Tuning a nanobody against a putative nucleotidyl transferase

Our target is a putative nucleotidyl transferase from the Stenosarchaea group, possibly one domain of it: MEQITDKKVKDWIDRFLAVIKEKYSPEKVLLFESRARGDNLIDSDVDLIIMSEKFEGINWLKRIRDVAVYWEGLVPLEPICYTPAEFEEKRR

Our starting binder is this nanobody: QVQLVESGGGLVQPGGRLRLSCAASGFTSRIVIMQWYRQSPGTERELVAAIHIRRGRIDYGDSVKGRFTISRDNAKTTVYLEMNSLKPEDTATYYCSAFRGSADYWGRGTQVTVSS

In silico complex, binder last:
């Protein structure tokens, strides 16, 4: 079983963000990594907030599944997809 | 081994109630979304309910809205579907599905039959 390294995760994120930039022209992207602790390899999830006007009128489930199509990584992606207006409402 | 195990299906009269469970095991990292789908012979699989495991956001299919409730346990490894006011058209095989950000994993399904 091939080990998942920080370099591999970064490569997956870079390729994903390139596609997201092209397809969604996001106003902002916030990237976080989460890790589960254990006795062996550290597992990590990729947490991501994507803000794009192109999500307008699209259901939250469809947004997540649509962007996830472009993810090639072996660790789970957890996207949160907002319009800028929705993100401002969350901040209130 | 990744497994999704549905339970709680059965035969019930119209207007009746059932609770389905889906237990997830063998996942090495977080499940992002848990879902219930259903399928009757000769039809496409239809989304019944979905829940975002970490944030609790929920969506329902139009035909079950107000009658069915999806929920999760505190450990976030089991999801439930409470089915109330059951109708003959709810008869179907109900499938649990887990989405981990790139692919869906499916259970084998549990049969729900609503008939007099």

We number residues sequentially along each chain, without an antibody scheme. On the target, the site has a helical part, with Trp60, Leu61, Ile64, Arg65 and Ala68, beside strands carrying Leu77, Ile80 and the acidic Asp45, Asp47 and Glu78. Every structure and binding effect here comes from calculation rather than experiment.

We begin with arginine 55 to leucine and isoleucine 58 to leucine, in CDR2, and the binder is predicted to outperform the starting design. Leu55 rests on the target's Ile80 as arginine did, plausibly a better match for that nonpolar surface. Position 58 goes from grazing the target's Trp60 to making a backbone hydrogen bond with it. We keep both, and this becomes our running best.

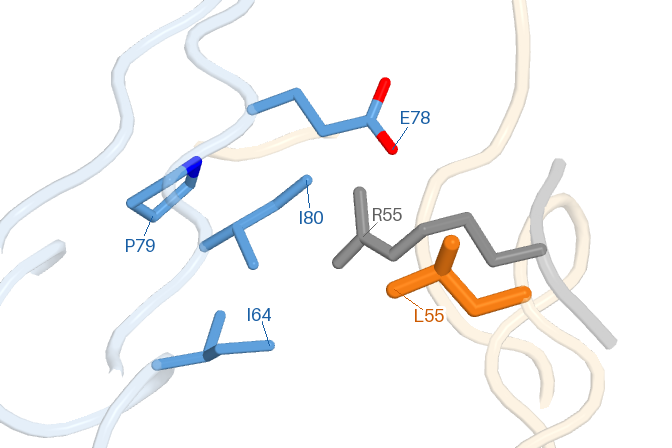
Arginine 55 to leucine near the target's Ile64, Glu78 and Ile80, with the old side chain gray, the new one orange and target residues blue. Throughout, dashed lines are the polar contacts of just the one model drawn; the text goes by what most predictions agree on, which may be fewer bonds.

Next we model arginine 100 to phenylalanine and aspartate 104 to histidine, in CDR3, and they appear to impair binding. Position 100 only brushes the target's Pro76 and Leu77 either way. The target's Arg65 gains a hydrogen bond from the binder's Tyr37, but loses its salt bridge with Asp104 and its packing with Phe99, which may be the cost.

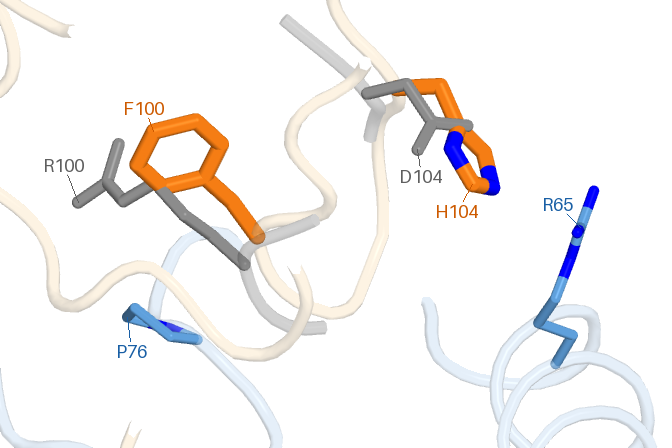
Arginine 100 to phenylalanine and aspartate 104 to histidine, with the target's Arg65 and Pro76.

Given arginine 30 to glutamine, in CDR1, and leucine 58 to phenylalanine, the mutant is expected to fall short of the running best. Neutral glutamine gives up the salt bridges to the target's Asp45, Asp47 and Glu78, while Phe58 keeps the backbone bond. Either change could be responsible.

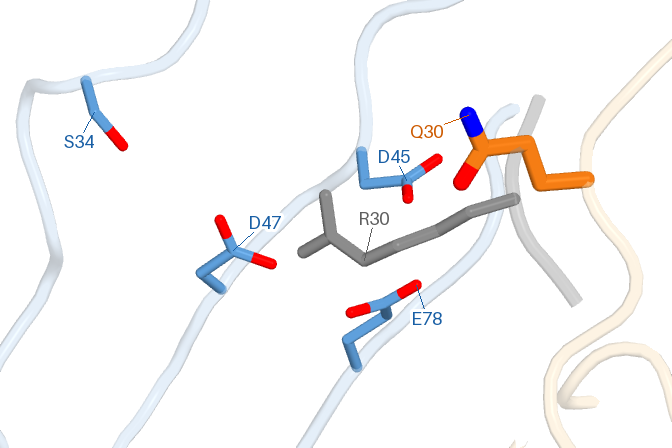
Arginine 30 to glutamine, with the target's Asp45, Asp47 and Glu78.

From what the model says, leucine 58 to phenylalanine with glycine 101 to arginine likely diminishes binding. Yet Arg101 reaches the target's Pro76 and the backbone of Leu74, and the binder's Ser102 bonds to the backbone of the target's Ala68. These gains don't explain the result, though Phe58 is shared with the previous mutant.

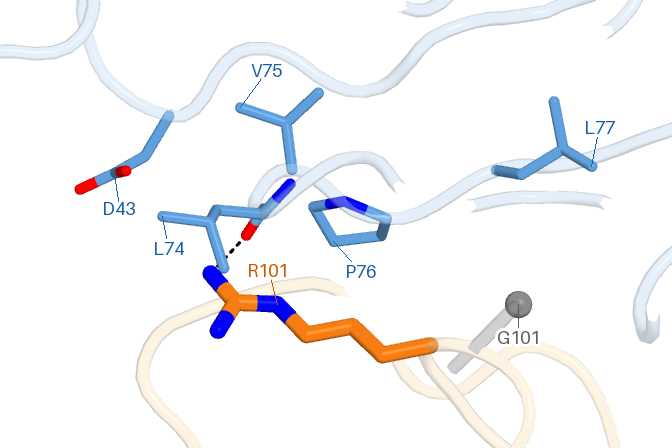
Glycine 101 to arginine, with the target's Leu74, Pro76 and Leu77.

With arginine 30 to histidine and arginine 57 to asparagine, the binder is predicted to outperform the running best. His30 gives up the salt bridges too, so they seem dispensable. Asn57 still lies against the target's Trp60, but no longer puts a positive charge near its Lys90, and relief of that repulsion may help. Both changes carry forward.

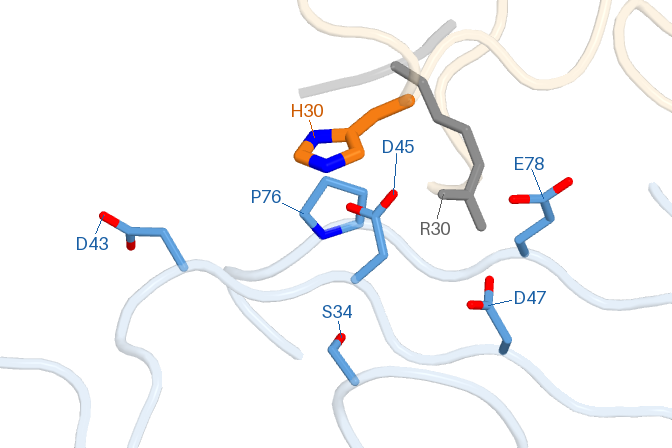
Arginine 30 to histidine, with the target's Asp43, Asp45, Asp47 and Glu78.

Modeled together, asparagine 57 to glutamate and glycine 101 to serine appear to leave binding about the same. Glu57 forms a salt bridge with the target's Lys90, and Ser101 meets its Pro76 and bonds to the backbone of Leu77. The new contacts bring no evident gain, so we keep neither change.

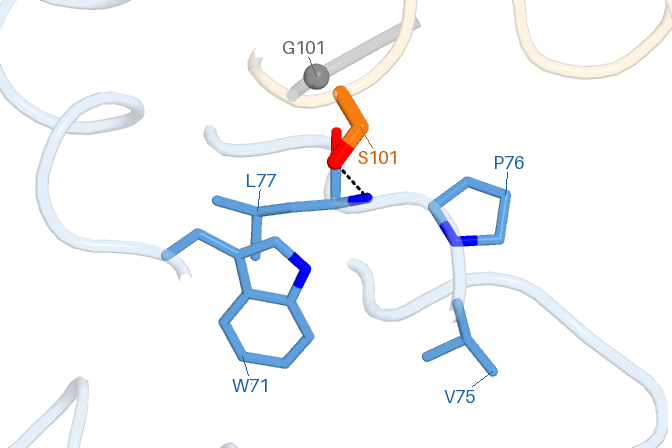
Glycine 101 to serine, with the target's Trp71, Pro76 and Leu77.

Given alanine 50 to valine and asparagine 57 to threonine, in CDR2, we expect binding far below the running best. Thr57 stays on the target's Trp60. Val50 presses on Trp60 and Leu61, which alanine only grazed, and the binder's Leu58 loses its backbone bond. Perhaps the extra bulk displaces the loop.

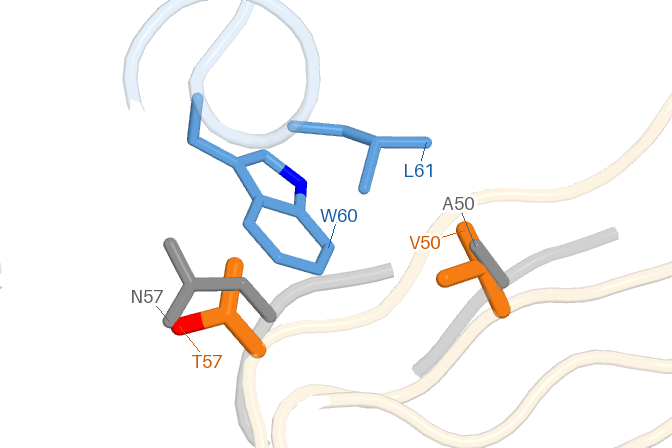
Alanine 50 to valine and asparagine 57 to threonine, with the target's Trp60 and Leu61.

The model says that alanine 50 to tyrosine with phenylalanine 99 to leucine likely diminishes binding sharply. It finds no reliable placement for the binder, so we have no new contacts to read. Crowding at position 50 would fit, but Phe99's ring, which lay on the target's Arg65 and Ala68, is also gone.

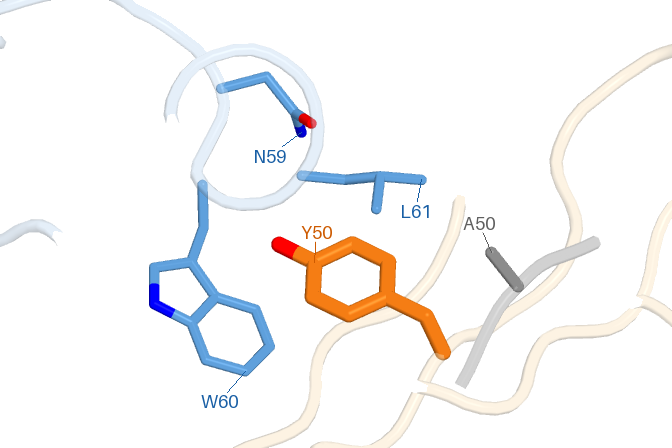
Alanine 50 to tyrosine, with the target's Asn59, Trp60 and Leu61.

Now we assess phenylalanine 99 to leucine with arginine 100 to isoleucine, and the binder is predicted to underperform the running best by a wide margin. Again its placement is uncertain. Arg100 had only light contact with the target, and we can't separate the two changes.

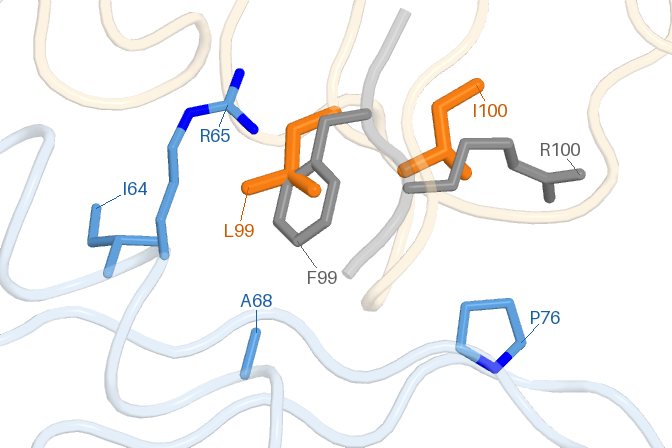
Phenylalanine 99 to leucine and arginine 100 to isoleucine, with the target's Arg65, Ala68 and Pro76.

Here we model leucine 58 to tryptophan and arginine 100 to leucine, which appear to impair binding. Leu100 stays at the edge of the target's Pro76 and Leu77. Trp58 keeps the backbone bond, but the neighboring Asp59 stops packing against the target's Trp60, so a large ring may disturb this stretch.

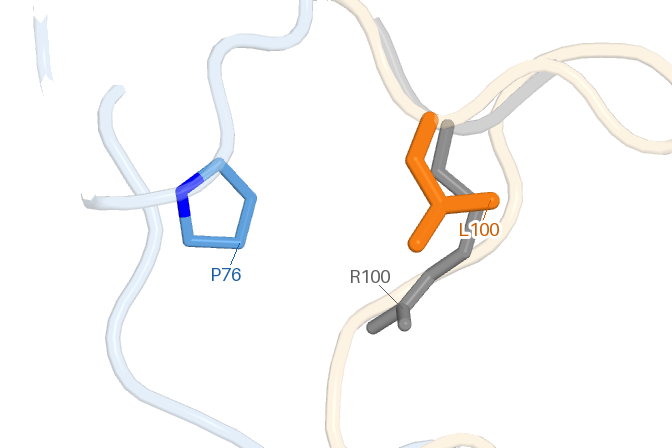
Arginine 100 to leucine, with the target's Pro76.

Given histidine 30 to tyrosine and isoleucine 33 to methionine, in CDR1, the mutant is expected to fall far short of the running best. Position 30 remains peripheral. Met33 still meets the target's Trp60 and Leu61 but trades Ile64 for Arg65, so a long, flexible chain may fit this hydrophobic patch poorly.

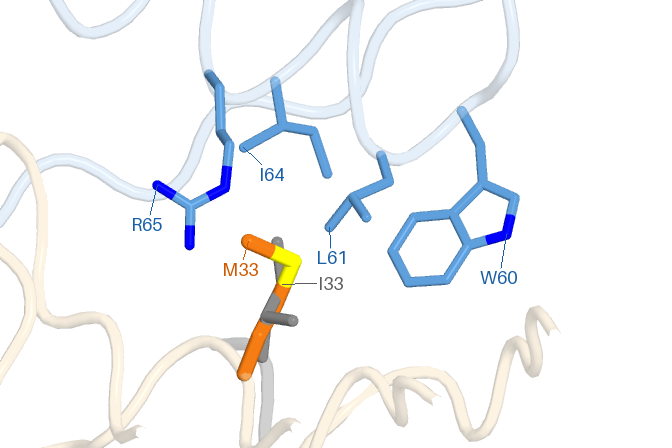
Isoleucine 33 to methionine, with the target's Trp60, Leu61, Ile64 and Arg65.

According to the model, phenylalanine 99 to tryptophan, glycine 101 to leucine and serine 102 to aspartate together likely diminish binding. Trp99 adds the target's Ile64, and Leu101 settles against its Ala68, Trp71 and Leu77, while Asp102 has no lasting partner. The added packing leaves the loss unexplained.

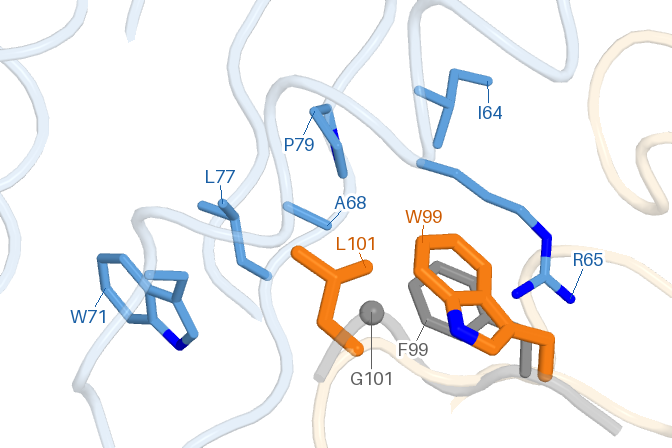
Phenylalanine 99 to tryptophan and glycine 101 to leucine, with the target's Ile64, Arg65, Ala68, Trp71 and Leu77.

With isoleucine 33 to arginine and phenylalanine 99 to tyrosine, the binder is predicted to underperform the running best severely. No dependable bound arrangement emerges. A long, charged chain among the target's Trp60, Leu61 and Ile64 is a plausible cause, though the tyrosine may contribute.

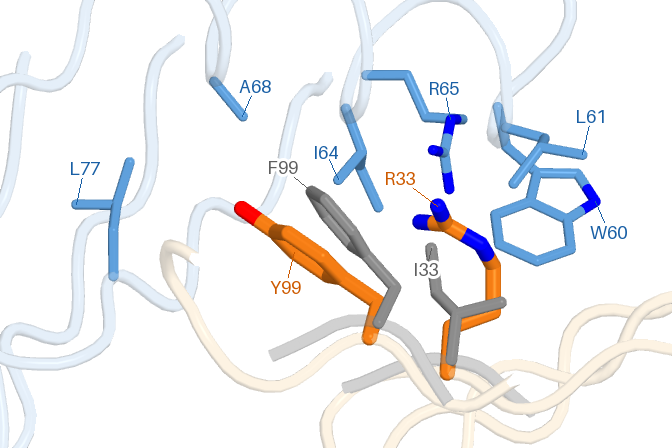
Isoleucine 33 to arginine and phenylalanine 99 to tyrosine, laid onto the earlier pose, with the target's Trp60, Leu61, Ile64, Arg65 and Ala68.

Next we model phenylalanine 99 to leucine, glycine 101 to threonine and alanine 103 to threonine, and they appear to enhance binding. Leu99 keeps the target's Arg65, now also bonded to the binder's Tyr37, and the binder's Ser102 takes over at Ala68. Where glycine made glancing contact, Thr101 packs against the target's Trp71 and Leu77 and bonds to the Leu77 backbone, a natural job for a side chain with both methyl and hydroxyl groups. Position 103 stays out of steady contact. We keep all three, and learn that leucine 99 is tolerated in suitable company.

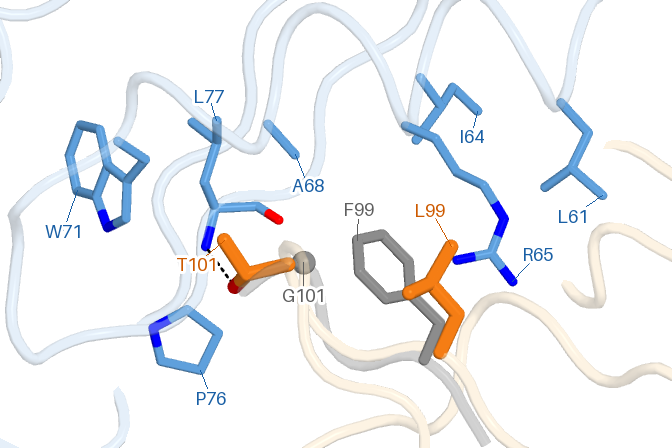
Glycine 101 to threonine and phenylalanine 99 to leucine, with the target's Arg65, Ala68, Trp71 and Leu77.

Given histidine 30 to arginine, leucine 99 to phenylalanine and threonine 101 to serine, the mutant is expected to fall short of the running best. Salt bridges to the target's Asp45 and Glu78 return, as does Phe99's contact with Ala68. But Ser101 keeps only the backbone bond, and the binder's Tyr37 lets go of the target's Arg65. The lost packing may matter more than the restored charge.

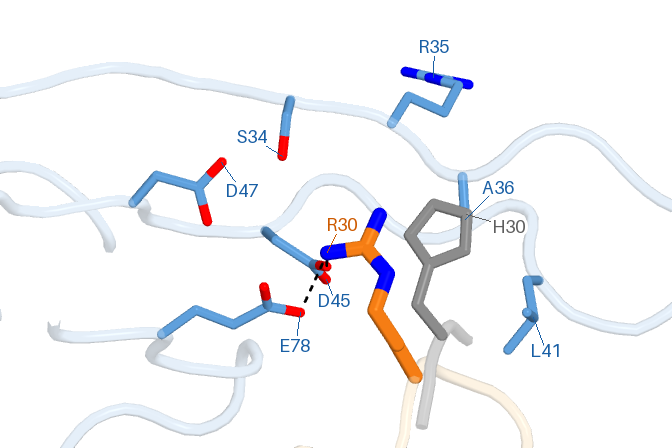
Histidine 30 to arginine, with the target's Asp45, Asp47 and Glu78.

The model says valine 32 to isoleucine with methionine 34 to arginine likely has little effect on binding. Ile32 sits on the target's Glu78 as valine did, and position 34 has no stable contact either way. The binder's Arg54 loses its salt bridge to the target's Asp47 without apparent cost. Neither change is kept.

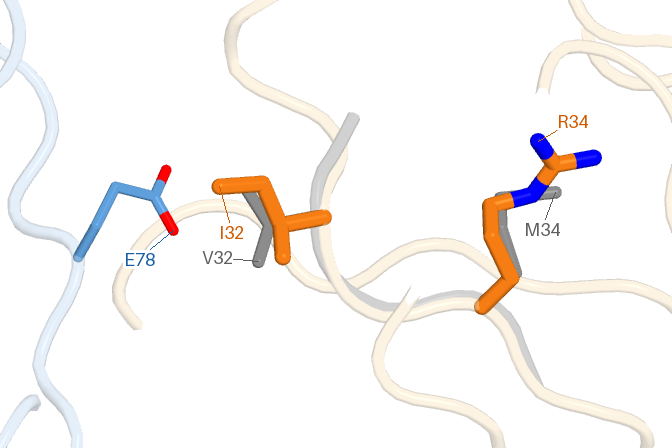
Valine 32 to isoleucine and methionine 34 to arginine, with the target's Glu78.

With threonine 28 to valine and isoleucine 33 to valine, the binder is predicted to perform like the running best, which stays in place. Position 28 loses a faint touch on the target's Asp43. Val33 holds the target's Trp60 and Leu61 without reaching Ile64, and the binder's Tyr37 loses its bond to Arg65. A compact, branched side chain seems sufficient at 33.

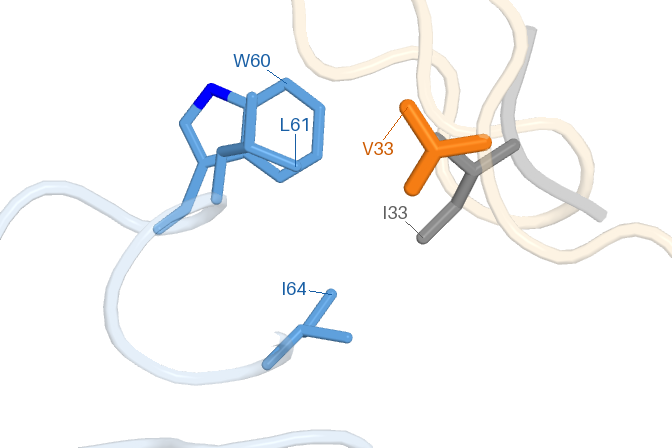
Isoleucine 33 to valine, with the target's Trp60, Leu61 and Ile64.

Our overall best carries His30, Leu55, Asn57, Leu58, Leu99, Thr101 and Thr103. It is predicted to bind far better than the start, with moderate confidence in the modeled interface: QVQLVESGGGLVQPGGRLRLSCAASGFTSHIVIMQWYRQSPGTERELVAAIHIRLGNLDYGDSVKGRFTISRDNAKTTVYLEMNSLKPEDTATYYCSALRTSTDYWGRGTQVTVSS

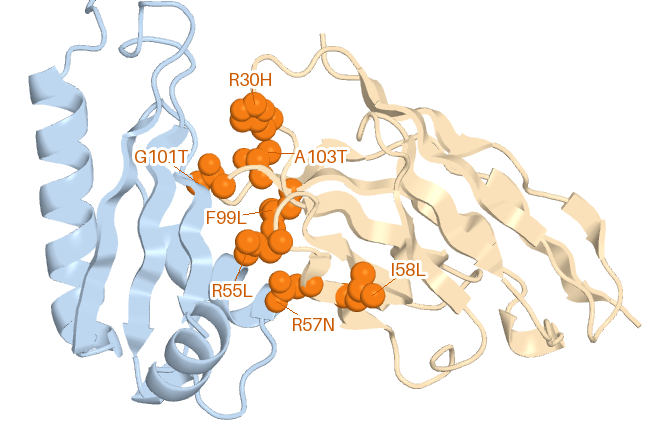
The final complex, with the target pale blue, the binder pale orange and side chains that differ from the start as orange spheres.

So what does this target want? Since the changes came in groups, the lessons are inferences. Against the target's Trp60 and Leu61, the predictions favor a binder with isoleucine or valine at 33, a small alanine at 50, no positive charge at 57, and leucine at 58 with its backbone bond intact. They favor leucine at 55 over the target's Ile80, leucine 99 and aspartate 104 around its Arg65, and threonine 101 against its Trp71 and Leu77.

They lean against long side chains at the binder's position 33, bulk at 50, aromatic rings at 58 and hydrophobic replacements for Arg100. And they give little reason to chase salt bridges with the target's acidic strands, where histidine at the binder's position 30 serves well with hardly any contact.